A minibinder and its mutants against a small protein of phage P2

The target was the uncharacterized 10.2 kDa protein in the GpA 5' region of Escherichia phage P2. The site lay mainly along its helices, with a few strand and loop residues alongside. The binder was an 87-residue design with two helices.

Target sequence: MSIRIEIGERYVVTSDSFQFILHEKKRAESGKNAGQEWLAVVGYYPKLSQLVSGLMHHDILTGSAKSFADLNVQVEQLSKRCSEAFGSYGR

Starting binder: NEEDEEANYTPEEVKELLKEFKKIYKLVKRIAFRISRFFAKILGLSGSEAAIERDFERGFKVYESALISWSVKFLGLSKKKMLKAIQ

This is the structural model for those sequences.
Amino acid sequence: MSIRIEIGERYVVTSDSFQFILHEKKRAESGKNAGQEWLAVVGYYPKLSQLVSGLMHHDILTGSAKSFADLNVQVEQLSKRCSEAFGSYGR
Amino acid sequence: NEEDEEANYTPEEVKELLKEFKKIYKLVKRIAFRISRFFAKILGLSGSEAAIERDFERGFKVYESALISWSVKFLGLSKKKMLKAIQ
């Protein structure tokens, strides 16, 4: 089964026959291709639990949180984006 | 080898930071499980919630390590004390 799930503006989850693929959206900053987007692979995960852990791991390590309060907000926002993706995906 | 935990904190401040760390850890764990359930429903993966939770618990260690490393690097908290707080 193939899937494509957009999670907020930053992440896309796809799959091949047997694994999930987490992508991060990248955007060209300047030049002729300014504003173009592409998907950079973050990781490959055979199991859903590994995908979720990998997504949260990447989001925390690459974020700009400076305090536990910032982390709380960041994690709640990620949860909200996932919930929104579920709500719109083939309801 | 990583024991510079008290640099800028009183013992009471360390206690409060570890209390906050434990709270954020529990929140993150709950949210990660909820996210796992969202994906399971989207993908039509059936199974008991207990089985999903067990698989999630085994996978959560990667995230646990990241949160602890972040806290050591940016807040100066003791890794040993944080691990004890969430055992």
């Amino acid at each position: 089964m193939s899937i494509r799930i957009e999670i907020g503006e930053r992440y896309v989850v796809t799959s091949d026959s047997f694994q999930f693929i987490l992508h991060e959206k990248k955007r060209a900053e300047s030049g002729k291709n300014a504003g173009q987007e592409w998907l950079a692979v973050v990781g490959y995960y055979p199991k859903l639990s590994q995908l979720v852990s990998g997504l949260m791991h990447h989001d925390i390590l690459t974020g700009s949180a400076k305090s536990f309060a910032d982390l709380n907000v960041q994690v709640e926002q990620l949860s909200k984006r996932c919930s929104e993706a579920f709500g719109s995906y083939g309801r | 080898n990583e024991e510079d935990e008290e640099a800028n904190y009183t013992p009471e401040e360390v206690k409060e930071l570890l209390k906050e760390f434990k709270k954020i850890y529990k929140l993150v764990k709950r949210i990660a499980f909820r996210i796992s359930r969202f994906f399971a429903k989207i993908l039509g993966l059936s199974g008991s919630e207990a089985a999903i939770e067990r698989d999630f618990e085994r996978g959560f260690k990667v995230y646990e390590s990241a949160l602890i490393s972040w806290s050591v690097k940016f807040l100066g908290l003791s890794k040993k004390k944080m691990l004890k707080a969430i055992q």

Every structure and every verdict on binding came from computation, not measurement. Each mutant was made from the best design so far, called the parent, and compared with it.

The first mutant carried Leu17Met in the binder's first helix and, set against the parent, was predicted to bind about the same. Neither design could be placed reliably on the target, so the swap had no contacts to interpret. It was not kept.

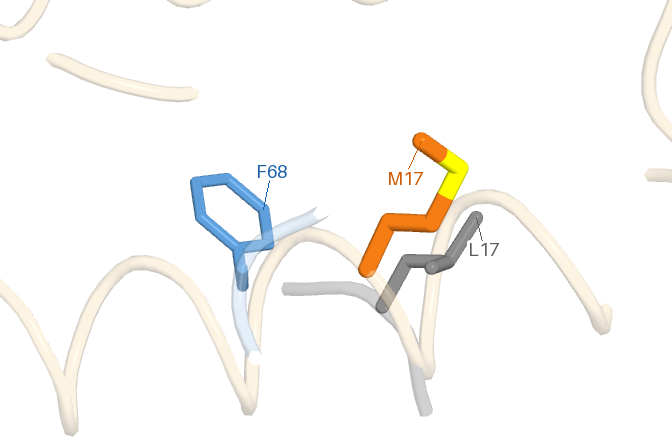
Leu17Met is shown with target Phe68, the old side chain in gray, the new one in orange and the target in blue. Here and below, any dashes link polar atoms that lie close in one sampled model; only those that persist from model to model count as bonds in the text.

For Phe38Ile with Ile42Phe, the prediction was that binding stayed flat. Moving the aromatic ring one turn along the first helix left the binder's placement uncertain, and the starting design remained the parent.

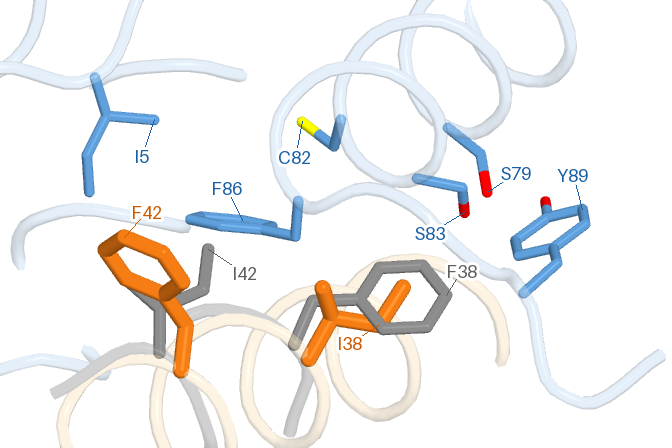
Phe38Ile and Ile42Phe are shown with target residues including Cys82, Ser83, Phe86 and Tyr89.

Ile24Ser and Ile35Leu, also in the first helix, gave a better predicted binder than the parent. The complex now had a credible structure. Binder Ser24 lay against target Phe68 and hydrogen-bonded to Asn72, a bond an isoleucine side chain cannot make, while binder Leu35 nestled among target Val52, Met56 and Cys82. Each suited its surroundings, but neither was tested alone. Both were carried forward.

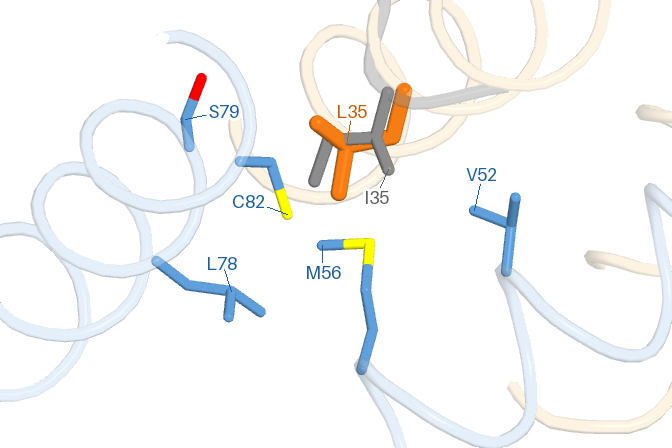
Ile35Leu is shown with target Val52, Met56, Leu78, Ser79 and Cys82.

Phe39Met was computed to be an improvement. The phenylalanine had reached from the first helix to target Ile5, Ile7, Val13, Leu48 and Leu51, whereas methionine settled against Leu48, Val52 and Phe86. Nearby, binder Phe38 gained target Gly87 and binder Leu43 gained Phe86 and Tyr89, although binder Leu35 left Met56 and Ile42 left Tyr89. A flexible, unbranched chain may have let the helix seat better on this nonpolar patch. The edit was kept.

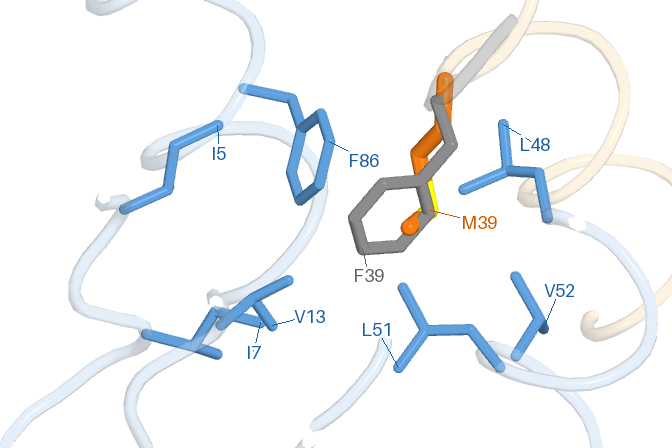
Phe39Met is shown with target Ile5, Ile7, Val13, Leu48, Leu51, Val52 and Phe86.

The predicted consequence of Ser69Lys for complex formation was a slight gain. Both side chains only grazed target Leu61 from the second helix, and a distant new contact between binder Leu45 and target Met1 offered no clear explanation. Lys69 was retained.

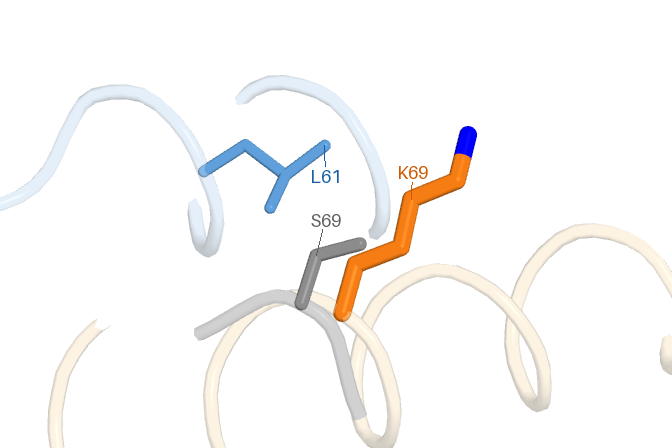
Ser69Lys is shown with target Leu61.

The binder carrying Phe56Tyr and Leu77Val matched the parent in modelled binding. Either ring at position 56 merely brushed target Ser49, and the shorter valine lost the loop's hold on target Phe68. The salt bridge from binder Asp55 to target Lys47 also lapsed, without evident net cost. The parent stood.

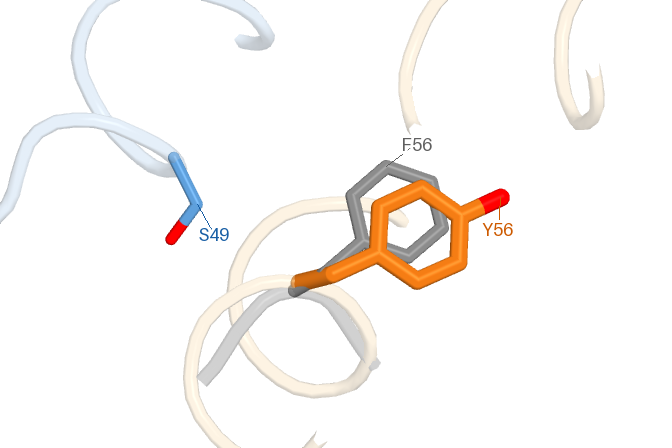
Phe56Tyr is shown with target Ser49.

Compared with the parent, the mutant combining Leu27Trp, Val28Tyr and Arg58Glu was predicted to bind more weakly. Binder Trp27 added target Val75 and Glu76 to the leucine's contact with Asn72. Binder Tyr28 left target Met56, reached Leu71 and hydrogen-bonded to Asn72, and Glu58 turned a like-charge pairing with target Lys47 into a salt bridge. However, binder Ile31 lost target Val75 and Glu76, and binder Leu35 lost Ser79. The bulky rings may have lifted their neighbors off the surface. All three edits were dropped.

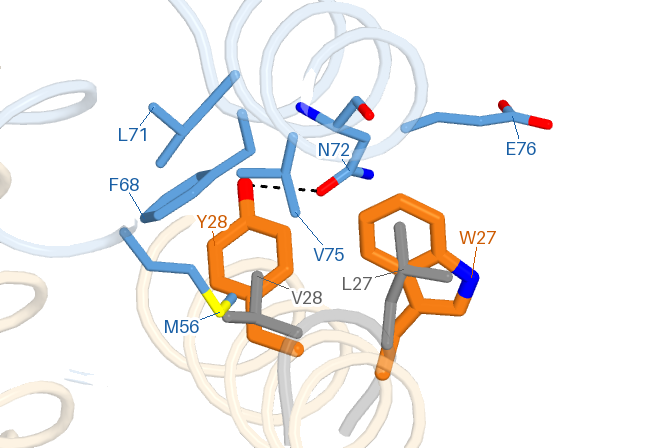
Val28Tyr and Leu27Trp are shown with target Met56, Phe68, Leu71, Asn72, Val75 and Glu76.

For Ser24Val, Met39Ile and Ala40Ile together, predicted binding fell sharply. No dependable complex remained. In the parent, Ser24 had bonded to target Asn72, Met39 had rested on Leu48, Val52 and Phe86, and Ala40 had skimmed Leu48. Losing the hydroxyl and adding three beta-branched residues, which helices tend to disfavor, could each have contributed. None was kept.

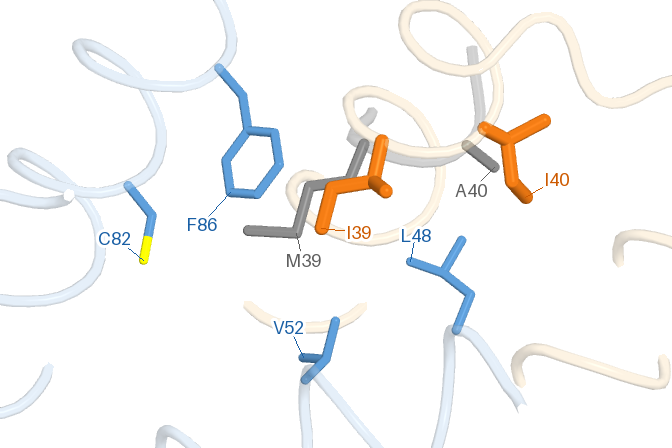
Met39Ile and Ala40Ile are shown with target Leu48, Val52, Cys82 and Phe86.

Val28Met and Phe74Asn produced a binder expected to surpass the parent. Methionine preserved the valine's contacts with target Met56 and Val75 and extended to Ile60 and Leu71, suggesting that a long, pliable chain suited this hydrophobic patch. Binder Asn74 just reached target Ala65, where phenylalanine had made no lasting contact. Their contributions could not be separated, and both passed into the new parent.

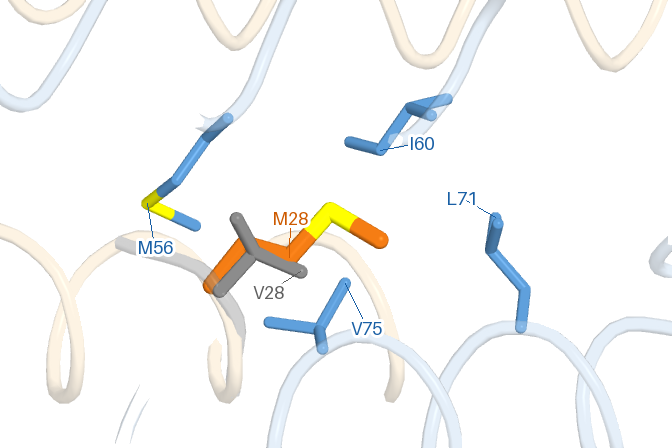
Val28Met is shown with target Met56, Ile60, Leu71 and Val75.

Phe56Ile registered in the calculations as a neutral change. The side chain stayed at the margin, lightly touching target Ser53 as well as Ser49. Binder Asp55 gained a hydrogen bond to target Ser49, while the backbone of binder Gly59 lost one to Ser53. The parent was unchanged.

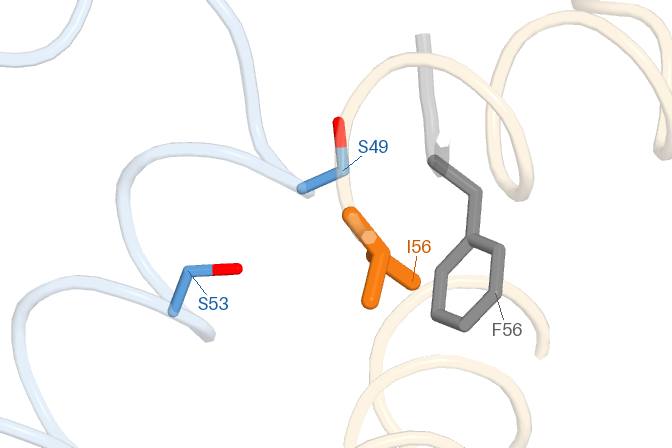
Phe56Ile is shown with target Ser49 and Ser53.

The modelled effect of Ala32His, Phe56Ile and Gly59Ser on complex formation was a gain. Where alanine had touched target Met56, His32 lay against Ser49, Val52 and Ser53. On the second helix, glycine's backbone bond to target Ser53 gave way to a serine that hydrogen-bonded to both the side chain and backbone of target Ser49. Binder Ile56 remained peripheral and had been neutral alone, so the benefit probably came from one or both of the polar residues facing these serines. All three edits were adopted.

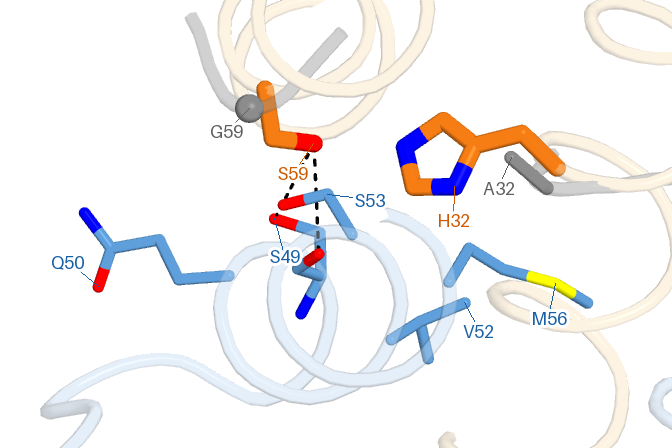
Gly59Ser and Ala32His are shown with target Ser49, Gln50, Val52, Ser53 and Met56.

The binder carrying Ile42Thr, Val62Arg and Ser71Ala probably underperformed the parent in predicted binding. Thr42 still met target Phe86, though threonine offers less nonpolar surface. Binder Arg62 kept target Ser53, added Gly54 and traded packing against His57 for a backbone hydrogen bond, while Ala71 sat more fully on target Phe68. Binder His32 and Asp55 both lost interactions with target Ser49, perhaps offsetting those gains. The mutant was set aside.

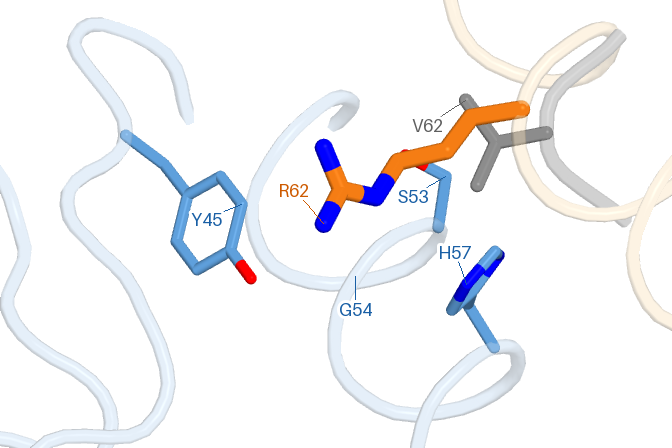
Val62Arg is shown with target Tyr45, Ser53, Gly54 and His57.

Against the same parent, the Leu27Lys and Ile42Thr mutant was computed to bind less tightly. Lysine kept the leucine's contacts with target Asn72 and Glu76 and formed a salt bridge to the latter, and Thr42 stayed on target Phe86. Yet binder Met28 lost target Ile60, and both the His32 contact and a Ser59 hydrogen bond with target Ser49 disappeared. Thr42, shared with the previous mutant, was a plausible but unisolated cause. Neither edit was kept.

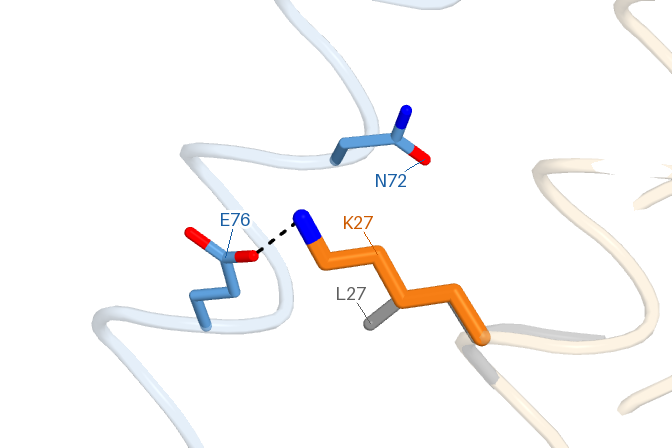
Leu27Lys is shown with target Asn72 and Glu76.

For Met39Ile with Ser59Gly, the prediction was that binding went down. Isoleucine held target Leu48 and Phe86 but fell short of Val52. Glycine recovered its backbone bond to target Ser53 at the price of the serine's bonds to Ser49. Either loss could have mattered, and the parent kept Met39 and Ser59.

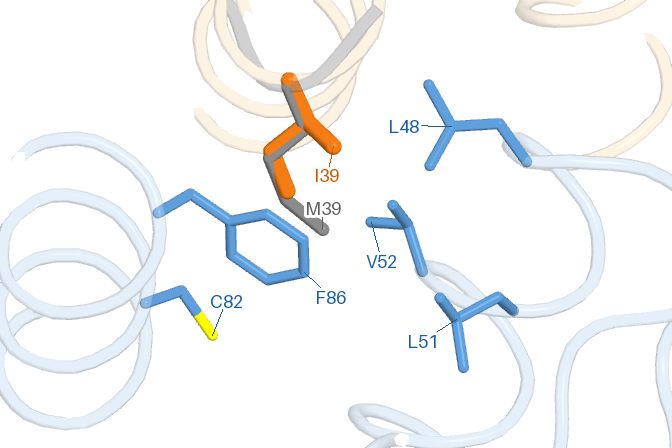
Met39Ile is shown with target Leu48, Leu51, Val52, Cys82 and Phe86.

Ile31Arg and Phe38Leu gave a poorer predicted binder than the parent. Arginine retained target Val75 and Glu76, reached Ser79 and formed a salt bridge with Glu76, while the smaller Leu38 kept target Ser83 but lost Gly87. Binder Leu27 also came away from target Asn72 and Glu76, and Met28 from Ile60. The charge pair apparently did not repay the lost packing, and the edits were discarded.

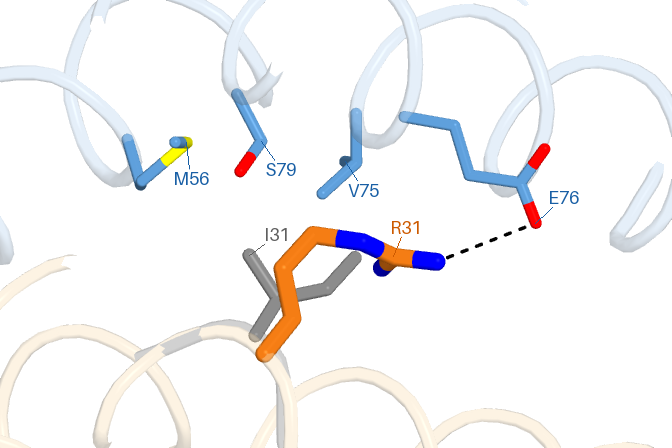
Ile31Arg is shown with target Met56, Val75, Glu76 and Ser79.

Glu20Trp with Leu43Phe was computed to be a change for the worse. Tryptophan added target Ala69 to the glutamate's contact with Phe68. Binder Phe43 exchanged target Met1 for Ile3 while keeping Phe20, Leu48, Phe86 and Tyr89. Binder Leu35 lost target Ser79 and Ile42 lost Phe86, so larger groups at both ends of the helix's contact face may have disturbed the fit between them. The parent was retained.

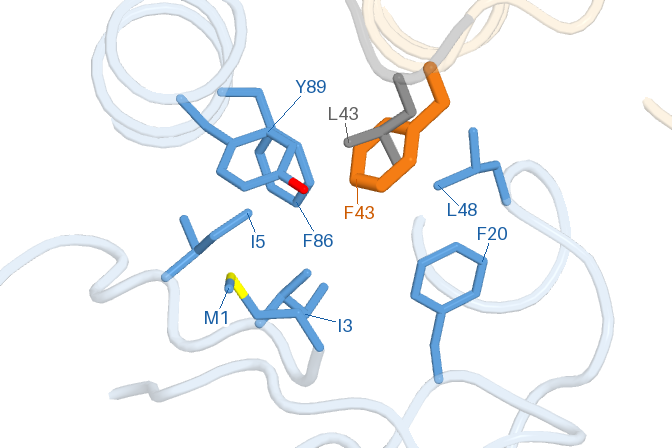
Leu43Phe is shown with target Met1, Ile3, Ile5, Phe20, Leu48, Phe86 and Tyr89.

The best design overall carried Ile24Ser, Val28Met, Ala32His, Ile35Leu, Phe39Met, Phe56Ile, Gly59Ser, Ser69Lys and Phe74Asn. It was predicted to bind far better than the start, with a confidently modelled interface.

Final binder: NEEDEEANYTPEEVKELLKEFKKSYKLMKRIHFRLSRFMAKILGLSGSEAAIERDIERSFKVYESALIKWSVKNLGLSKKKMLKAIQ

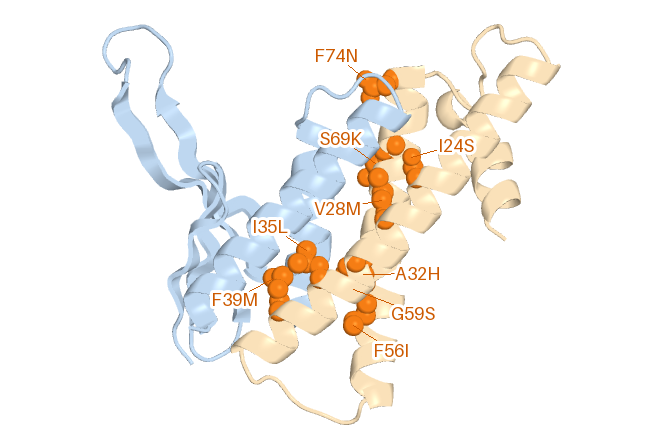
The final complex is shown with the target in pale blue, the binder in pale orange and the side chains that differ from the start as orange spheres.

The predictions favored a largely nonpolar stripe along the binder's first helix. The clearest single preference was flexible methionine at 39, against target Leu48, Val52 and Phe86. Methionine at 28 reached target Ile60, Leu71 and Val75, and aliphatic side chains at 27, 31, 35, 42 and 43, with phenylalanine at 38, completed the stripe. On the second helix, the unvaried Tyr63 covered target Val52 and Met56, and Trp70 covered the area around Phe68. Polar residues were favored where they faced polar partners: serine at 24 for target Asn72, and histidine at 32 and serine at 59 for target Ser49. Binder position 56 tolerated aromatic and aliphatic residues alike.

What to avoid was less certain, because those edits came in groups. The predictions disfavored mutants with large rings at 20, 27, 28 or 43, isoleucine at 39, threonine at 42, or no hydroxyl at 24 or 59. They also favored keeping the neighboring packing intact over gaining a salt bridge to target Lys47 or Glu76.